Side-chain changes in a minibinder against a DUF3052 family protein

The target is a DUF3052 family protein from an Actinomycetes bacterium, or possibly one domain of it.

Target sequence: MGMKKGDLILEVGRADDCDSKVREELLAITGTEFLDSESQEVVDAVIIWWRDGDGDLVDELMDSLTYLSEGGAIWVFTPKVNRDGHVEPSDIQDAAPTAGLSQTSTISVAPDWSATRLVARKAGKR

Starting binder sequence: SRPAEKAVDIAIEAVKNGEAFAFYFRQAMLDVRNELVRQGDREAVERHIKLHLLLLKRVSALRKIKSKEEIIKRLREVKEIAKNN

The predicted pose of the binder on its target:
């Protein structure tokens, strides 16, 4: 995922279904604690635990982007197929450009979770 | 906020040009945020993030409107909010 020591990570959508090993591995790499939206700090990355039914993904992406430092990434964690709250890849593909983001990759981060990497688009692109 | 008013003006021009006005608004607001970060003014950054979130919610909602004239009218209302904050 490209995180490094000292990175600040904003975590959105934490609940009991989140994968604790993913969270522990990220924190072991950064050596920091996850921030929440009340911190109102500029962060190096945002991680979003997103399930079908959580609301409007475009709105959440736009909100998260206001906190993201130049060159940072948003990672959207979604439940895999055949899991409760599964999110179709097309939903992310459609929401990202509307929020001003480009999708760069999708990986498996846990048995039940995929992660999609989104980065800010350059000015003058759609 | 003068910088936020300018960001709304950029969005208005994007509408006139048939461009993604919410995207251009967001970019203009982020440019302001990045400058405030370079200046080291933590309180200004916090105030700007709050203002950005407030305005972006309103600007983003306008994407559902089909009429350019109506979008511009609504953006002028957003500009007034920016002026008063």
């Amino acid at each position: 995922m490209g995180m490094k020591k000292g990175d600040l990570i904003l975590e959105v959508g934490r609940a009991d279904d989140c994968d604790s090993k993913v969270r522990e591995e990220l924190l072991a790499i950064t050596g920091t604690e996850f921030l929440d939206s009340e911190s109102q700090e500029v962060v190096d990355a945002v991680i979003i635990w997103w399930r079908d039914g959580d609301g409007d993904l475009v709105d959440e992406l736009m909100d998260s982007l206001t906190y993201l430092s130049e060159g940072g990434a948003i990672w959207v964690f979604t439940p895999k197929v055949n899991r409760d709250g599964h999110v179709e890849p097309s939903d992310i593909q459609d929401a990202a450009p509307t929020a001003g983001l480009s999708q760069t990759s999708t990986i498996s981060v846990a048995p039940d979770w995929s992660a999609t990497r989104l980065v800010a688009r350059k000015a003058g692109k759609r | 906020s003068r910088p936020a008013e300018k960001a709304v003006d950029i969005a208005i021009e994007a509408v006139k040009n048939g461009e993604a006005f919410a995207f251009y608004f967001r970019q203009a607001m982020l440019d302001v945020r990045n400058e405030l970060v370079r200046q080291g003014d933590r309180e200004a950054v916090e105030r700007h993030i709050k203002l950005h979130l407030l305005l972006l919610k309103r600007v983003s909602a306008l994407r559902k409107i089909k009429s350019k004239e109506e979008i511009i009218k609504r953006l002028r209302e957003v500009k007034e909010i920016a002026k008063n904050n």

All structures and outcomes here are computed rather than measured, with each effect found by comparing how a model rates the predicted interfaces.

The first candidate carries Ile49→Val in the binder's third helix. How does it compare with its parent, the starting design?

Prediction: It is less likely to bind, by the model, and is set aside. Ile49 packs against target Tyr67, whereas the valine candidate cannot be placed with confidence. Valine is one carbon shorter, so it may fall short of the aromatic ring.

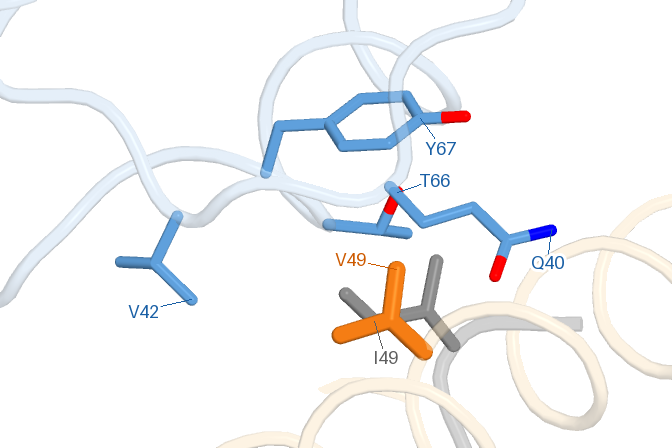
Ile49→Val near target Gln40, Val42, Thr66 and Tyr67, with the old side chain in gray, the new one in orange and target residues in blue. Throughout, dashed lines are the polar contacts of just the one model drawn; the text follows the consensus of the predictions, so the two can differ.

What does Leu30→Lys, in the binder's second helix, do to the same parent?

Prediction: The model finds binding less likely, so the parent stays. Leu30 only grazes target Leu65 and Thr66, yet lysine leaves the binding arrangement uncertain. A charge may be poorly accommodated where leucine offered a nonpolar surface.

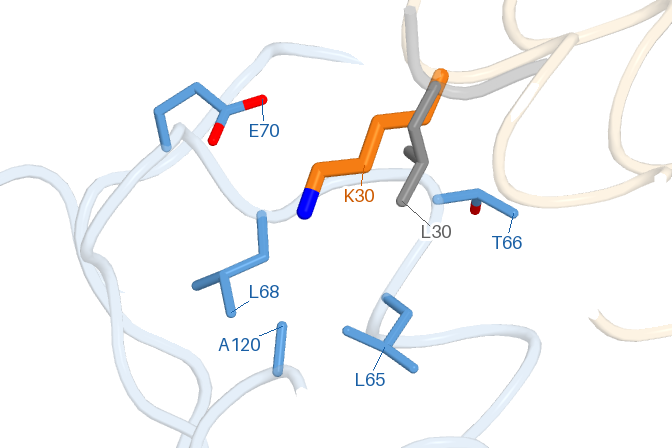
Leu30→Lys near target Leu65, Thr66, Leu68 and Glu70.

How does Leu56→Val, in the third helix, fare?

Prediction: Binding is about as likely as before, and the change is not kept. Both side chains rest on target Met62, suggesting that a smaller hydrophobic group suffices. Elsewhere, binder Lys57 gains packing on target Asp59 and a salt bridge to Asp63, and binder Arg63 a hydrogen bond to the backbone of target Thr98. Binder Phe23 loses contact with target Gly100.

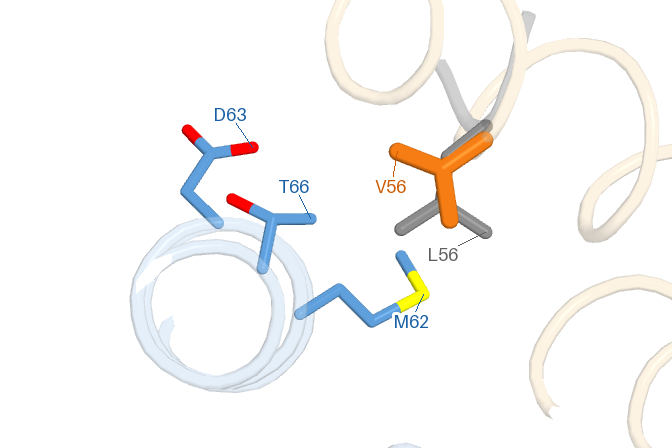
Leu56→Val near target Met62, Asp63 and Thr66.

What follows from Arg26→Lys in the second helix?

Prediction: This candidate is more likely to bind, by the model, and becomes the parent. Arginine lies against target Leu65 and hydrogen-bonds to the backbone of Gly100. Lysine gives up that bond but packs on both Met62 and Leu65, so its slimmer chain may suit this hydrophobic patch better.

Other contacts move too and could contribute. Binder Asn34 now meets target Glu70, binder Glu46 meets target Gln40, and binder Ser60 hydrogen-bonds to target Asp59, while binder Phe23 leaves target Arg121.

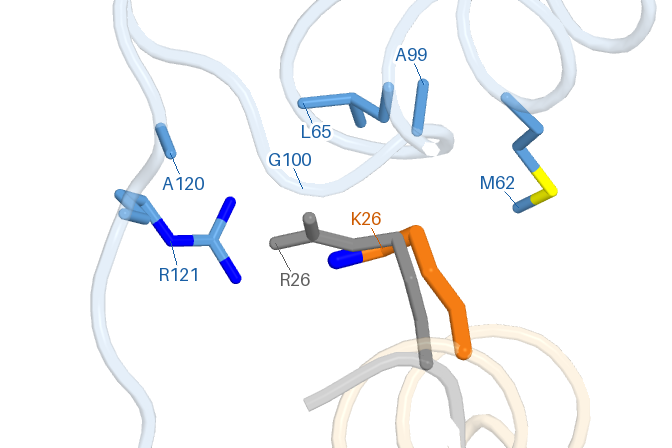
Arg26→Lys near target Met62, Leu65, Gly100 and Arg121.

With Lys26 in place, what is the effect of Asn34→His in the second helix?

Prediction: The modelled chance of binding falls, and asparagine stays. It sits against Glu70 in a target loop, while histidine yields no reliable placement of the binder. The larger, rigid ring may be unable to meet the glutamate as the small amide does.

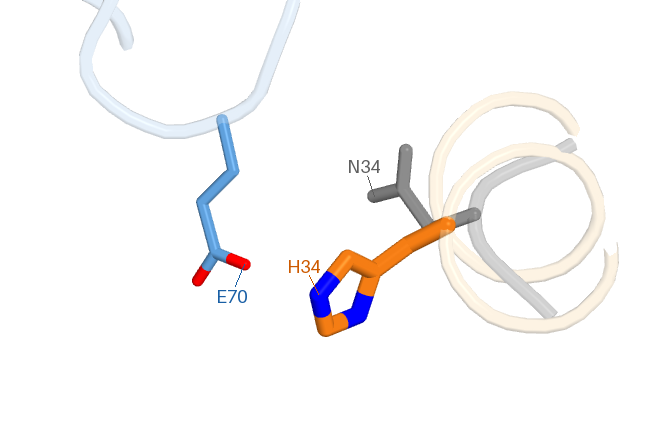
Asn34→His beside target Glu70.

How does the binder respond to Ile49→Glu?

Prediction: It becomes much less likely to bind, by the model, and the change is dropped. Isoleucine's packing on target Tyr67 gives way to an uncertain complex. Together with the valine result, this suggests that the site needs enough nonpolar bulk and tolerates a carboxylate poorly.

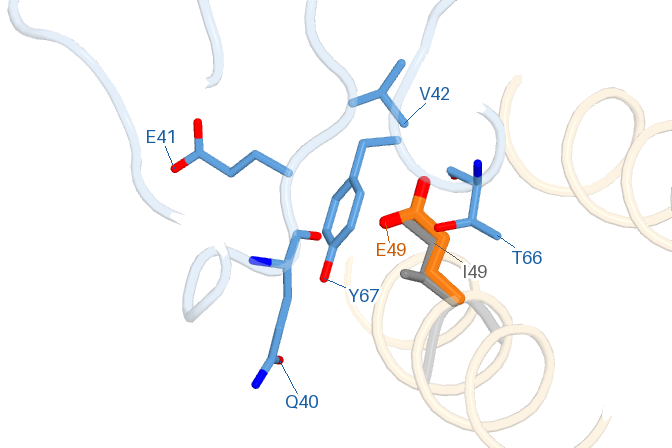
Ile49→Glu near target Gln40, Glu41, Val42 and Tyr67, with the candidate overlaid on the parent's pose.

What happens with Arg33→Asn in the second helix?

Prediction: The model judges binding far less likely, so the parent stands. Arg33 hydrogen-bonds to the backbone of target Thr66 and Leu68, where a helix runs into a loop. With asparagine, no dependable arrangement emerges. It can also donate hydrogen bonds, but is probably too short to reach these backbone groups.

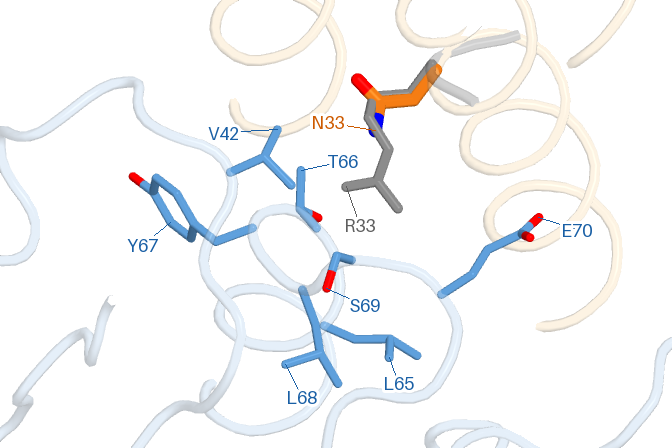
Arg33→Asn near target Thr66, Tyr67, Leu68 and Ser69.

Where does Leu56→Pro leave the design?

Prediction: Its modelled chance of binding drops sharply, and leucine is retained. Leu56 lies against target Met62, but the proline candidate has no trustworthy docked position. Since valine was tolerated, smaller size is an unlikely explanation by itself. Proline lacks a backbone amide hydrogen and probably distorts the third helix.

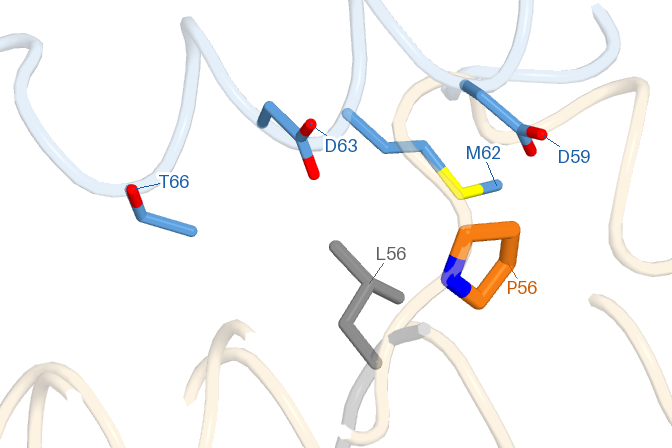
Leu56→Pro near target Asp59, Met62, Asp63 and Thr66, with the candidate overlaid on the parent's pose.

What does the model make of Ala22→Leu in the second helix?

Prediction: The candidate is much more likely to bind and becomes the parent. Alanine hardly reaches target Met62, whereas leucine packs against it. The added carbons probably fill spare room beside the methionine and shield more hydrophobic surface from water.

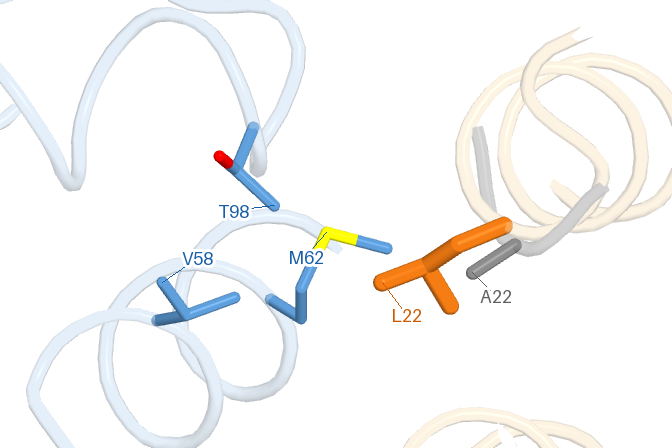
Ala22→Leu near target Val58, Met62 and Thr98.

The parent now holds Leu22 and Lys26. How does Arg63→Ala, in the third helix, compare?

Prediction: Binding is far less likely, by the model, and arginine is kept. In this parent, binder Arg63 forms salt bridges with target Asp56 and Asp59 and leans on Val58. Alanine makes no lasting contact. Binder Lys26 also loses target Met62, and binder Ser60 its hydrogen bond to target Asp59, so the arginine may steady this whole end of the interface.

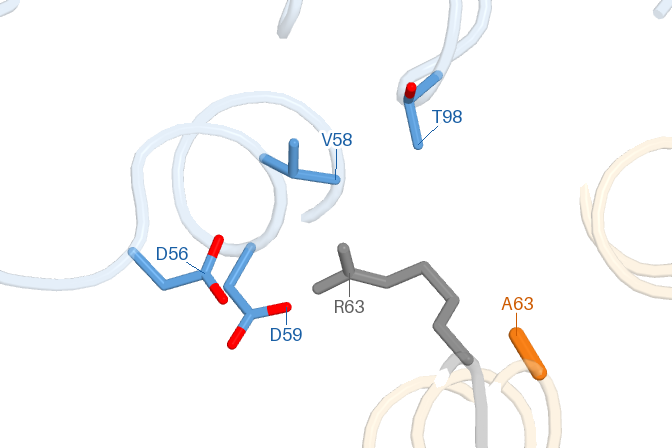
Arg63→Ala near target Asp56, Val58 and Asp59.

What comes of Leu56→Tyr?

Prediction: The model makes this candidate much less likely to bind, and it is discarded. Tyrosine keeps leucine's contact with target Met62 and adds packing and a hydrogen bond to Asp59. Binder Lys26 also gains a hydrogen bond to the backbone of target Ala99, and binder Leu30 settles on target Leu65. These gains do not explain the decline. The ring may be too bulky for a site that accepts leucine or valine.

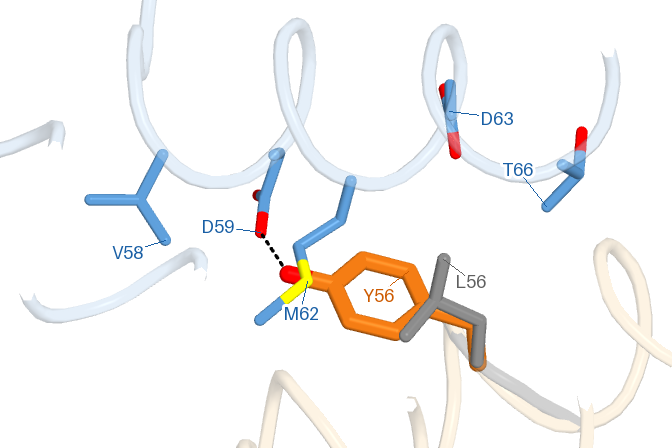
Leu56→Tyr near target Asp59, Met62 and Asp63.

How does Lys50→Gln, in the third helix, affect the design?

Prediction: The modelled likelihood of binding is essentially unchanged, so lysine stays. Both residues pack on target Gln40, and glutamine adds a hydrogen bond to it. That bond may simply replace one with water, and the positive charge appears dispensable.

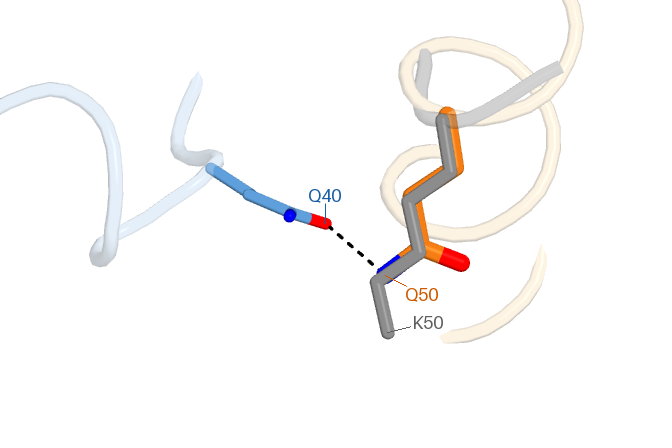
Lys50→Gln beside target Gln40.

What is the result of Arg63→Gln?

Prediction: Binding becomes much less likely, by the model, and the parent is retained. Arginine pairs with target Asp56 and Asp59 and touches Val58, while glutamine leaves the binder's position in doubt. Neither alanine nor this neutral amide substitutes, which suggests that the acidic patch needs a long, positively charged partner.

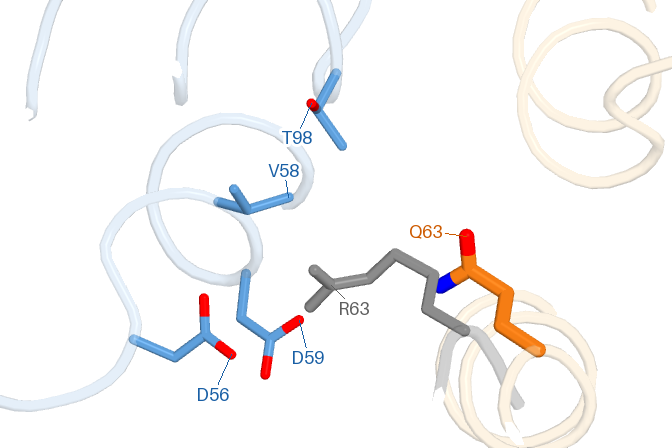
Arg63→Gln near target Asp56, Val58 and Asp59.

How does the candidate with Asn34→Ala compare?

Prediction: By the model it is far less likely to bind, so it goes no further. In this parent, Asn34 both packs on target Glu70 and hydrogen-bonds to it, whereas alanine merely brushes it. A salt bridge between binder Arg42 and target Glu41 also disappears. Given the histidine result, the site seems to need both asparagine's hydrogen bonding and its compact shape.

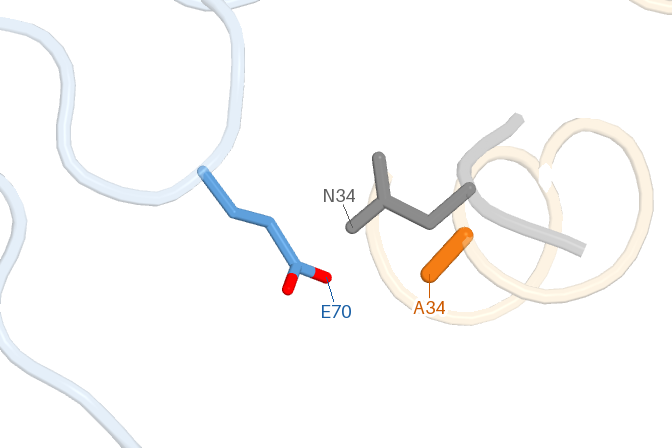
Asn34→Ala beside target Glu70.

What does Val37→Leu do on the binder?

Prediction: It leaves the modelled chance of binding about level and is not adopted. Valine, in the second helix, only skims target Val42, and leucine reaches far enough to pack on it. Extra hydrophobic contact with this loop residue apparently adds little.

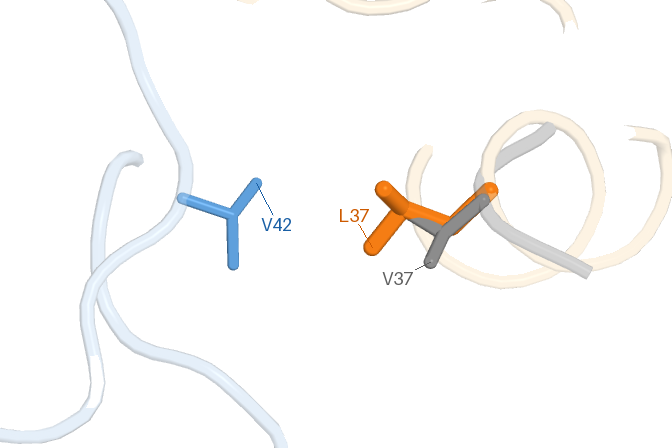
Val37→Leu beside target Val42.

And what about Val45→Leu in the third helix?

Prediction: The model rates binding much less likely, and valine remains. Here too, a glancing contact with target Val42 becomes full packing, which does not account for the loss. Leucine may crowd its neighbors from this direction, but that is conjecture.

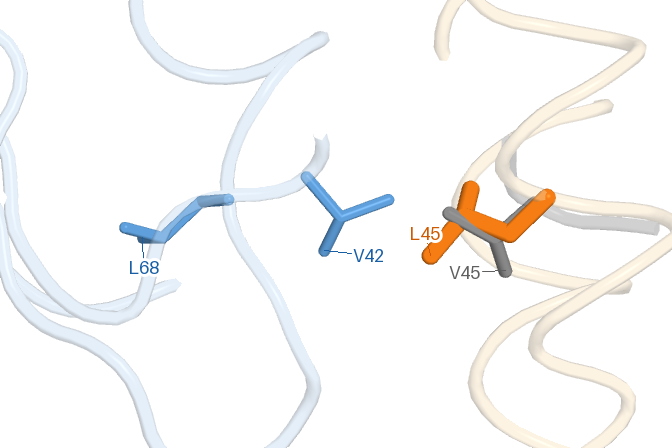
Val45→Leu near target Val42 and Leu68, with the parent binder overlaid on the new pose.

What is the effect of Leu30→Ser?

Prediction: This candidate is far less likely to bind, by the model, and is left behind. Leucine lightly touches target Leu65 and Thr66. With serine the binder shifts on the target, and the new hydroxyl hydrogen-bonds to target Asp59. As lysine also did worse, a nonpolar side chain here may help hold the binder in register despite making little direct contact.

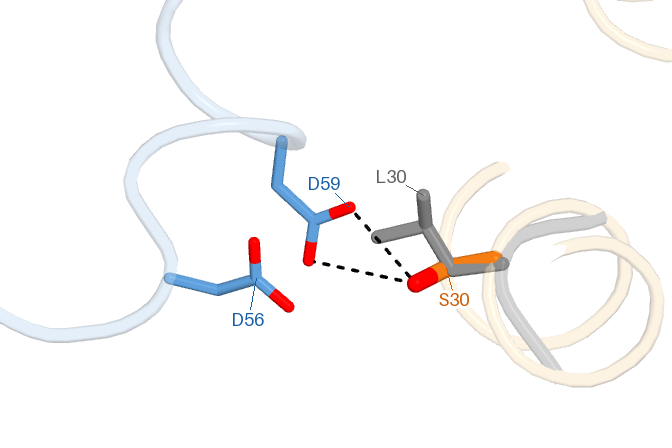
Leu30→Ser near target Asp56 and Asp59, with the parent binder overlaid on the new pose.

How does Lys26→Met fare?

Prediction: Binding is more likely, by the model, and this candidate becomes the parent. Both side chains pack on target Met62 and Leu65, so the explanation probably lies in their chemistry. Methionine offers similar reach and flexibility without placing a charge beside hydrophobic residues. That reading fits the whole progression from arginine through lysine to methionine.

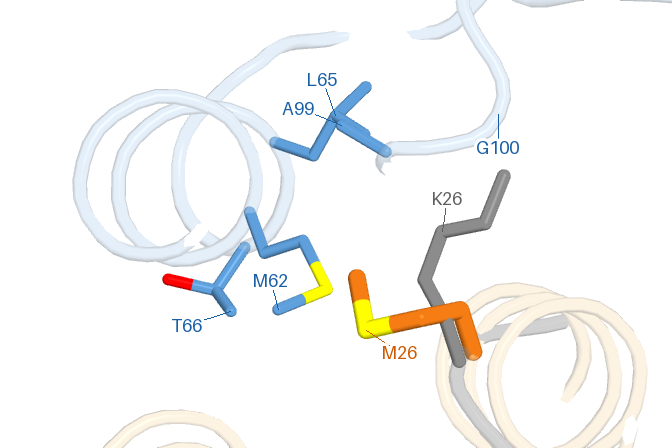
Lys26→Met near target Met62, Leu65 and Thr66.

With Met26 in place, what does Leu22→Ile do?

Prediction: The two designs are about equally likely to bind in the model, so leucine stays. Each isomer packs on target Met62. Hydrophobic bulk beyond that of alanine seems to matter more here than where the side chain branches.

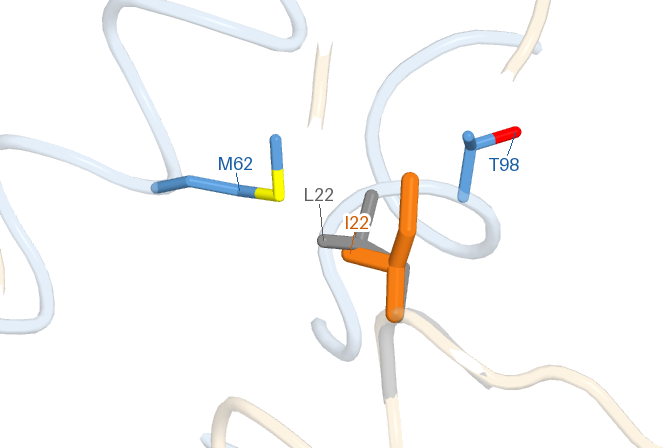
Leu22→Ile near target Met62 and Thr98.

The best design overall is the starting binder with Ala22→Leu/Arg26→Met, the methionine having arrived by way of lysine. By the model, it is much more likely to bind than the start, and its interface is predicted with confidence.

Final binder sequence: SRPAEKAVDIAIEAVKNGEAFLFYFMQAMLDVRNELVRQGDREAVERHIKLHLLLLKRVSALRKIKSKEEIIKRLREVKEIAKNN

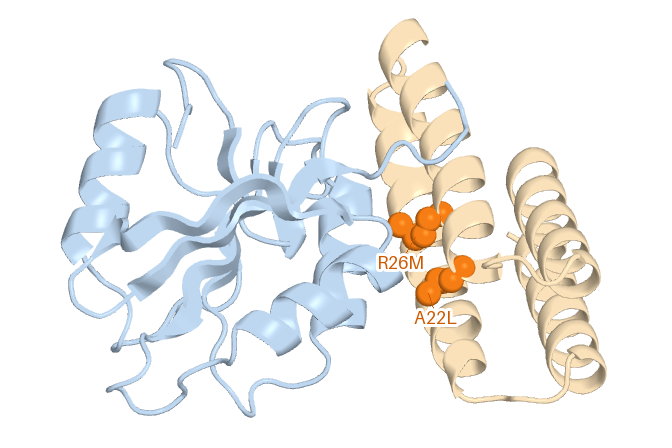
The final complex, with the target in pale blue, the binder in pale orange and the changed side chains, Leu22 and Met26, as orange spheres.

The predictions favor a binder that covers target Met62 and Leu65 with medium-sized nonpolar side chains: leucine or isoleucine at binder position 22, methionine at 26, and leucine or valine at 56. Along the same target helix, they favor keeping binder Leu30 near Leu65 and Thr66, and binder Ile49 against Tyr67. Binder Phe23, His52 and Leu53 also pack on the target, but were not varied.

Around this patch, the predictions favor specific polar partners: binder Arg63 for target Asp56 and Asp59, binder Arg33 for the backbone of target Thr66 and Leu68, and binder Asn34 for target Glu70. Binder positions 37 and 50 appear more forgiving.

They disfavor shortening or neutralizing those arginines, replacing Asn34 with alanine or histidine, putting polar or charged groups at 30 or 49, trimming 49 to valine, enlarging 45 to leucine, and placing proline or tyrosine at 56. An added contact alone is no assurance of better predicted binding.